Client: The target is Protein yippee-like: MGLSYNIYLNSSKIYGCKNCKTHLSNHDDIISRNFRGQHGKAYLFDNVVNVTESEPNERNMTTGRHIVRDIHCRQCKETVGWKYDKAYEASEKYKEGKFILEGELLCTVS

The starting nanobody is: EVQLVESGGGLVQPGGSLRLSCAASGFTFSDYYMSWVRQAPGKGLEWVADISAGSNFFLYVDSVKGRFTISRDNAKKSLYLQMNSLRAEDTAVYYCARDDGKFPDDPGSFHRGQGTLVTVSS

Backbone model:
Amino acid sequence: MGLSYNIYLNSSKIYGCKNCKTHLSNHDDIISRNFRGQHGKAYLFDNVVNVTESEPNERNMTTGRHIVRDIHCRQCKETVGWKYDKAYEASEKYKEGKFILEGELLCTVS
Amino acid sequence: EVQLVESGGGLVQPGGSLRLSCAASGFTFSDYYMSWVRQAPGKGLEWVADISAGSNFFLYVDSVKGRFTISRDNAKKSLYLQMNSLRAEDTAVYYCARDDGKFPDDPGSFHRGQGTLVTVSS
């Protein structure tokens, strides 16, 4: 149990939770557009804020085995993507510690 | 069968505007994430913009940010790209694309049309 508070990002382009607009990340944190989630296109981010992380879960992906955690909006609890804890293939290790946000679960905050 | 038909390209002077359209058929358009990609002469494909199925999320390549606007009309099964303040480096064939990538984290193939040529030249 820790303090729960929203972080408000200070950037020219901010992405938030589709359901409640809570800030999640910004354009400058996008590492890659070459991902997909359950709801279509997904994006690899260097940093994501205002989320809670599920317990780790092993997934067999076409790029090999990974340990991931689902991430949920801290305010409304909706799932917004996942975090990579571990990638077993050497070519995939660049993902470790990084976050996926699914585009269909985001909104552009204007 | 999936069809994407781009239109609206042409010759335009620097600083000008064009509006590209893409008519979609053969699939449930409102379920799909859509993109514009382009191919400049002698170069590979470059992603330009993404739009979510419900139009709640938009993303642009940095070189077009502030000048291009992606939009869609799900009732008309149409995707659009409004291009303002065009520059010579925007010269390319522009393609409407439906992303068919593999779940969960694979880059995938996508369907695209034949493209529409945009030439920005004085």
């Amino acid at each position: 149990m820790g303090l729960s508070y929203n972080i408000y990002l200070n950037s020219s382009k901010i992405y938030g939770c589709k359901n409640c607009k809570t800030h999640l990340s910004n354009h400058d944190d996008i590492i890659s557009r070459n991902f997909r989630g359950q709801h279509g296109k997904a994006y690899l981010f260097d940093n994501v804020v205002n989320v809670t992380e599920s317990e780790p879960n092993e997934r067999n992906m076409t790029t090999g085995r990974h340990i991931v955690r689902d991430i949920h909006c801290r305010q409304c609890k909706e799932t917004v993507g996942w975090k990579y804890d571990k990638a077993y293939e050497a070519s995939e290790k660049y993902k470790e510690g990084k976050f996926i946000l699914e585009g269909e679960l985001l909104c552009t905050v204007s | 069968e999936v069809q994407l038909v781009e239109s609206g390209g042409g010759l335009v002077q620097p600083g000008g505007s064009l509006r590209l359209s893409c008519a979609a058929s053969g699939f449930t358009f409102s379920d799909y994430y859509m993109s514009w990609v382009r191919q400049a002469p002698g170069k590979g494909l470059e992603w330009v913009a993404d739009i979510s199925a419900g139009s709640n999320f938009f993303l642009y390549v940095d070189s077009v940010k502030g000048r291009f606007t992606i939009s869609r009309d799900n009732a008309k099964k149409s995707l659009y790209l409004q291009m303002n303040s065009l520059r010579a480096e925007d010269t390319a064939v522009y393609y409407c694309a439906r992303d068919d990538g593999k779940f969960p984290d694979d880059p995938g193939s996508f369907h695209r049309g034949q493209g529409t040529l945009v030439t920005v030249s004085s």

Where do they meet?

Consultant: The binder's CDR2 lies against target Y15, Y43 and the stretch from G103 to T108, while binder aspartates face target R33, R36 and K41. Numbering is sequential along each chain, not by antibody convention. All structures and outcomes here are computer predictions, not measurements.

Client: How does the candidate D50E+L59H+D99T fare?

Consultant: It underperforms in silico. In the start, D50 pairs with target R33, D99 pairs with target R36 and K41, and L59 rests against target I30, R33 and Y43. The candidate has no reliable pose, so the cause stays open. The start remains the template, our running best.

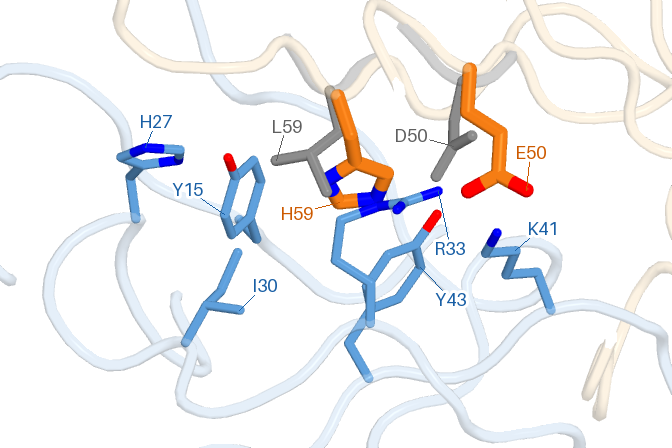
L59H and D50E overlaid on the earlier pose near target R33 and Y43, with old side chains gray, new ones orange and target residues blue. Dashes in these pictures mark polar contacts in a single prediction; a bond that most other predictions lack is treated as absent in the text.

Client: What about A53S+N56S?

Consultant: The modelled interface improves, and this becomes the template. S53 keeps its backbone hydrogen bond to target E104 and adds another, plausibly through its hydroxyl. S56 preserves the bonds to the backbone of target L106 and T108 and now touches target C107. Either change could be responsible.

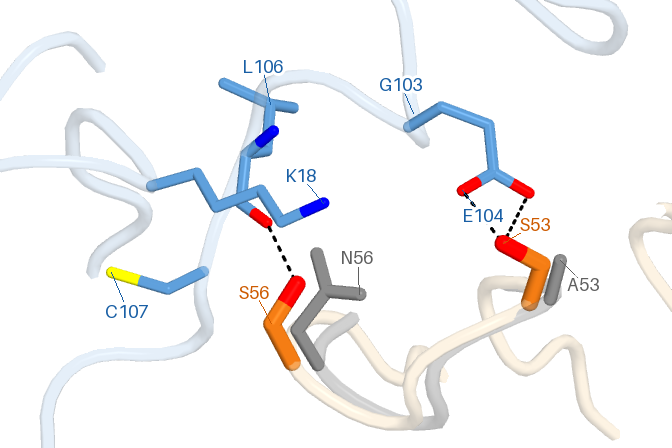
A53S and N56S beside target E104, L106 and C107.

Client: And S52L+F58H+D99E?

Consultant: That is predicted to destabilize the complex greatly. L52 reaches beyond target E104 to K41 and G103, and E99 gains salt bridges to target R33 and K41. However, H58 loses the backbone bond to target T108, and binder Y33 leaves target Y43. The extra charge pairs apparently cannot compensate.

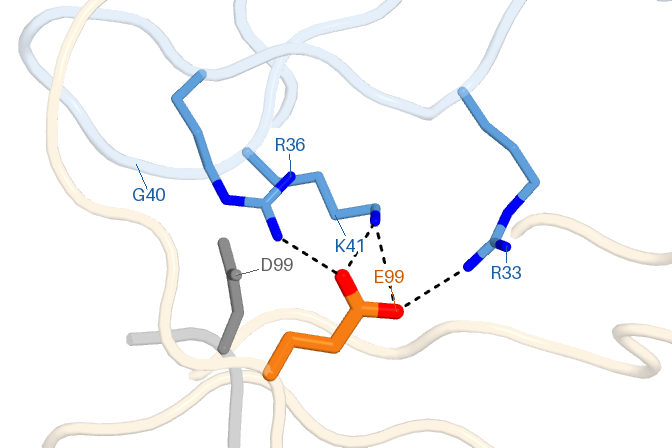
D99E with target R33, R36 and K41.

Client: What does S53A+S56G+F58L do?

Consultant: The modelled interface deteriorates sharply. A53 gives up the added bond to target E104, G56 loses target K18, L106 and C107, and L58 no longer leans on target T108. Backbone bonds survive at all three positions, which suggests that the side chains matter too.

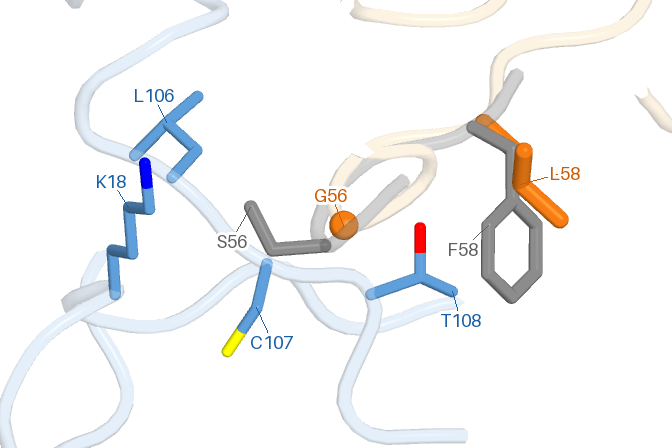
S56G and F58L near target K18, L106, C107 and T108.

Client: How about G101H+D105L in CDR3?

Consultant: It is predicted to diminish binding. Position 101 only grazes the target either way. D105 hydrogen-bonds to target R36, T63 and Y84 and pairs with target K95, whereas leucine finds no lasting partner. Binder P104 also shifts from target W82 to T62. Neither change can be blamed alone.

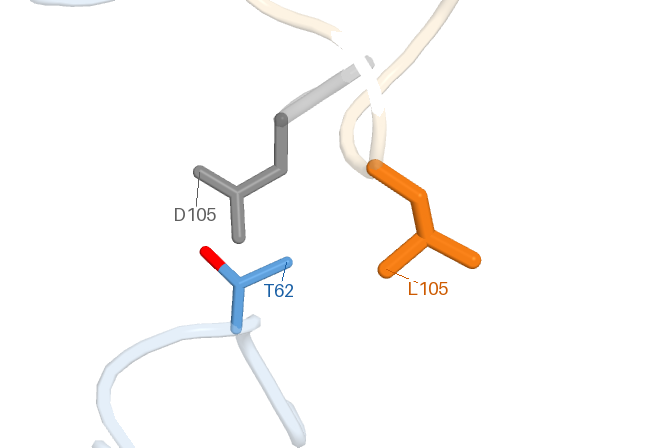
D105L near target T62, with the old binder overlaid on the new pose.

Client: And Y33K+F57L+G108R?

Consultant: This candidate underperforms badly in silico, with no dependable pose. In the template, Y33 and F57 both lie against target Y43 and G103, and G108 skims target R36. New positive charges near target K41 and R36 may be repelled, and losing the F57 ring may loosen packing, but that is inference.

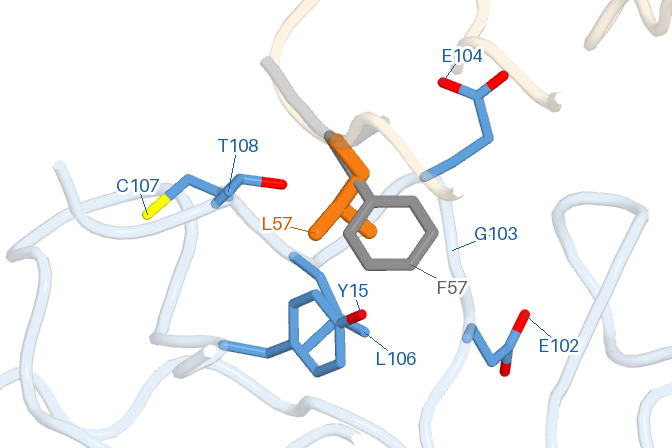
F57L overlaid on the earlier pose, among target Y15, G103, L106 and C107.

Client: What happens with S52Q+S53H+F57W?

Consultant: Predicted binding diminishes steeply. The template's serines sit against target E104, and F57 nestles among target Y15, Y43, G103, L106 and C107. Every replacement is larger, so crowding is plausible, though the pose is too uncertain to confirm it.

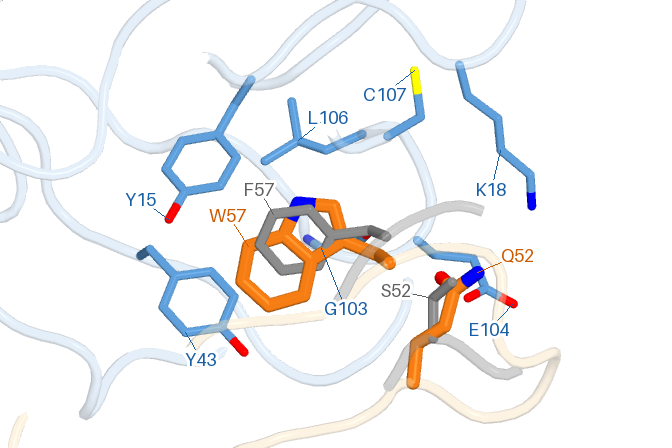
F57W and S52Q with target Y15, Y43, E104 and L106.

Client: And F58L+L59Y?

Consultant: The modelled interface deteriorates. L58 keeps its backbone bond to target T108 but loses the packing there. Y59 trades target Y15 for R33, and binder F57 slips off target C107. The fit along this stretch seems sensitive to side-chain shape.

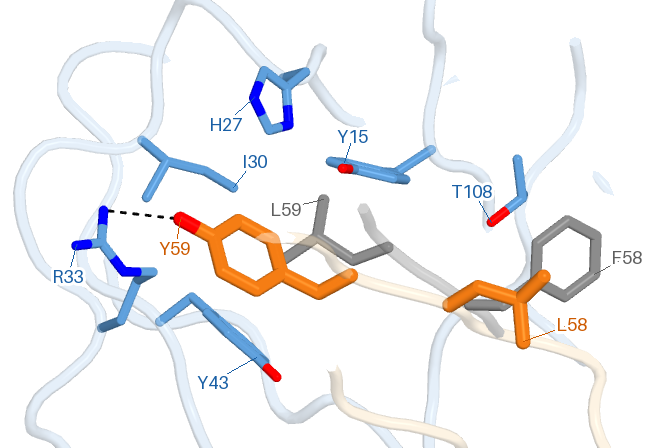
L59Y and F58L near target Y15, R33, Y43 and T108.

Client: What about D105S alone?

Consultant: It performs about the same in silico, so the template stands. Serine keeps the backbone bond to target R36 but drops the links to target T63, Y84 and K95. Relief from repulsion by nearby target E92 may offset those losses.

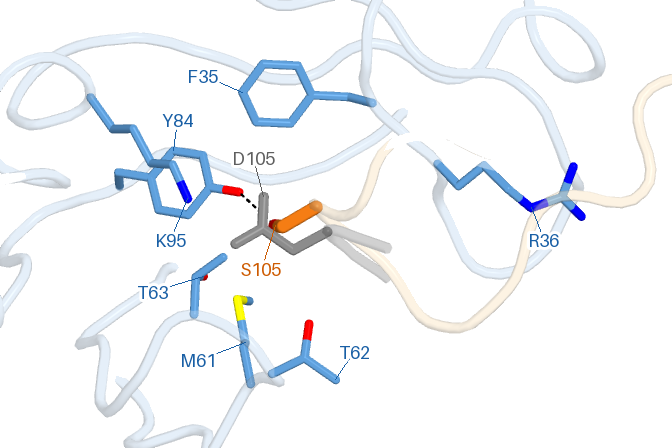
D105S with target R36, T63, Y84 and K95.

Client: And F103D?

Consultant: Predicted binding is essentially unchanged, and the change is not kept. F103 only brushes target R36 and G37, and aspartate likewise brushes target R36 and T62, so there seems little to gain or lose.

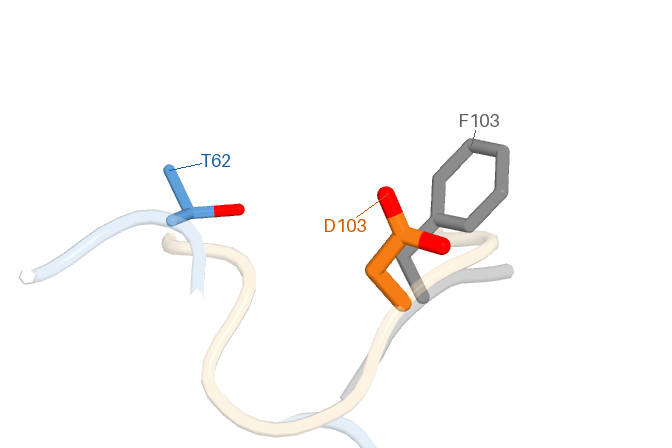
F103D beside target T62.

Client: How does D99S+P107N+S109P do?

Consultant: It is predicted to destabilize the complex. S99 loses the salt bridge to target R36, N107 gains a backbone bond to target N34, and position 109 stays peripheral. The lost charge is a reasonable suspect, although moving a proline could also reshape the loop.

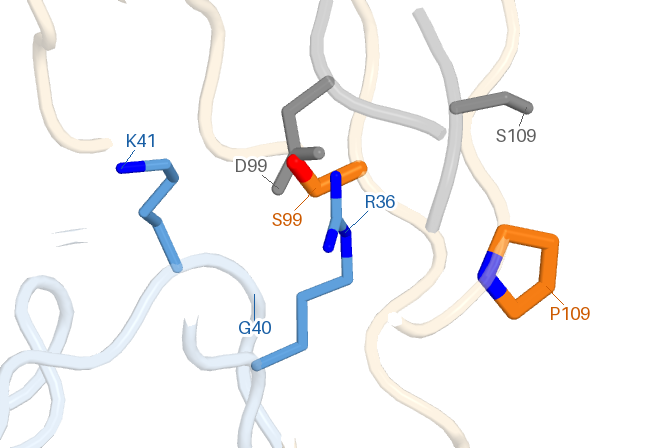
D99S and S109P near target R36, G40 and K41.

Client: What does G54D do?

Consultant: It outperforms the template in silico and replaces it. Glycine hardly reaches target E104, while aspartate forms a salt bridge with target K18. That pairing apparently outweighs both the like charge of target E104 and the loss of binder D50's bridge to target K41.

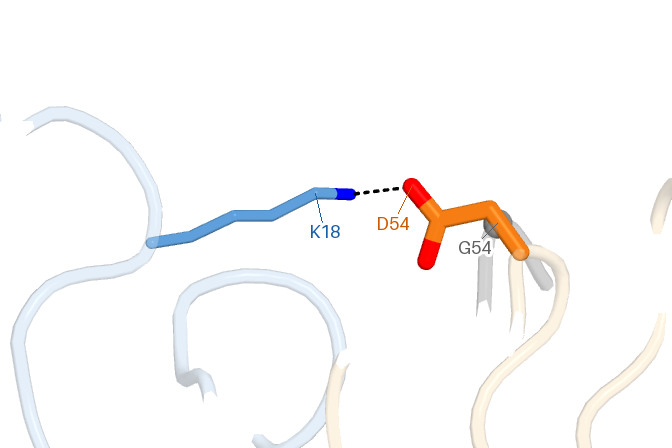
G54D beside target K18.

Client: And L59N?

Consultant: The modelled interface deteriorates severely. Leucine's packing against target Y43 gives way to hydrogen bonds with target Y15 and H27, and binder D50 loses its bridge to target R33. Polar bonds seem a poor substitute for nonpolar cover on that ring.

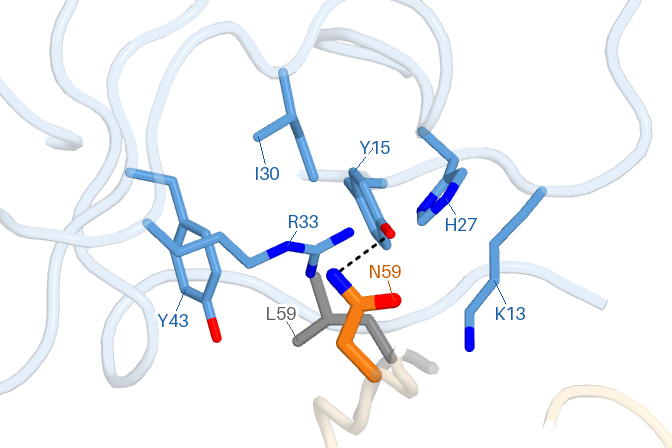
L59N among target Y15, H27, R33 and Y43.

Client: What about L59Q?

Consultant: It is predicted to diminish binding greatly. Glutamine still touches target Y43 and hydrogen-bonds to target R33, which loses contact with binder W47. These contacts hardly explain so large a drop; partly burying an amide may be the cost.

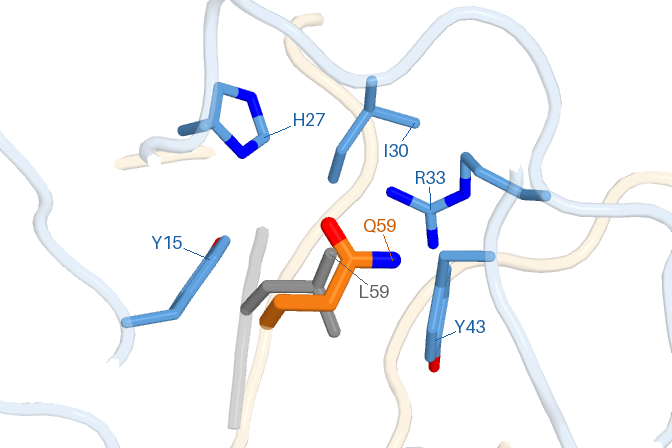
L59Q with target I30, R33 and Y43.

Client: And Y33S+P104E+P107D?

Consultant: This is predicted to boost binding and becomes the template. S33 gives up tyrosine's packing and its bond to target Y43. Binder E104 rests on target M61, where proline met target W82, and D107 has no stable partner. Meanwhile, binder D50 and D99 gain contacts with target K41. A smaller residue 33 may give them better access, but no change is isolated.

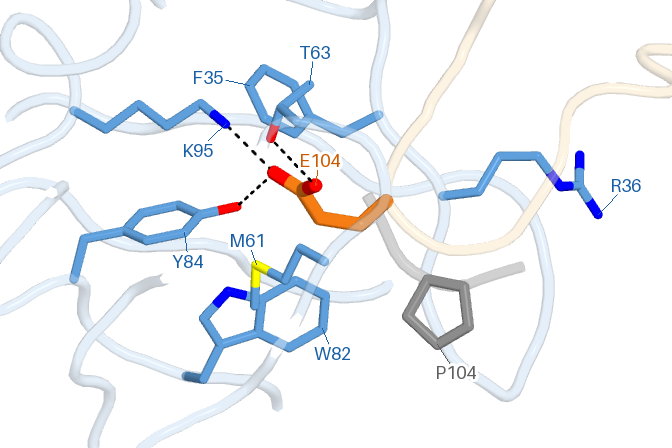
P104E near target M61, W82 and K95.

Client: How about D50M+F58G?

Consultant: It underperforms by a wide margin in silico. M50 touches target K41 and G103 but forfeits the salt bridge to target R33 and the hydrogen bond to target Y43. G58 loses both its packing and its backbone bond with target T108, perhaps through added flexibility.

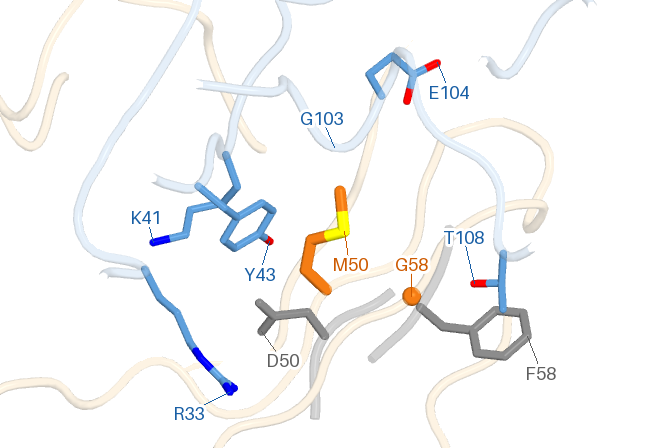
D50M and F58G with target R33, K41, Y43 and T108.

Client: Which design is best overall?

Consultant: The one carrying Y33S+A53S+G54D+N56S+P104E+P107D, which far outperforms the start in silico and has a confidently modelled interface. Its sequence is: EVQLVESGGGLVQPGGSLRLSCAASGFTFSDYSMSWVRQAPGKGLEWVADISSDSSFFLYVDSVKGRFTISRDNAKKSLYLQMNSLRAEDTAVYYCARDDGKFEDDDGSFHRGQGTLVTVSS

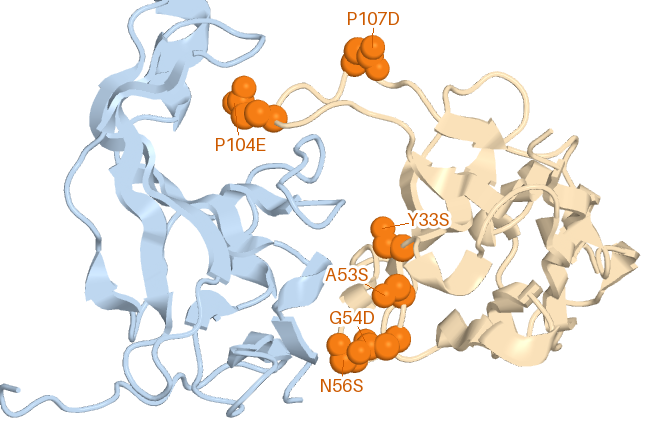
The final complex, with the target pale blue, the binder pale orange and side chains that differ from the start as orange spheres.

Client: So what does this target want from a binder?

Consultant: The predictions favor an interface carried by CDR2. Small hydroxyl residues at 53 and 56 suit the target's E104 to T108 stretch. Phenylalanines at 57 and 58 and leucine at 59 supply packing against target Y15, Y43 and T108. Aspartates at 50, 54 and, in CDR3, 99 meet target R33, K18 and the R36 and K41 pair, respectively. The evidence is cleanest for D54 and L59, since the others vary only in combinations.

Binder positions 103 and 105 each tolerate a substitution, and 33 need not be aromatic. The predictions disfavor polar residues at 59, along with combinations that add bulk around 52, replace F57 or F58, or remove the charge at 50 or 99.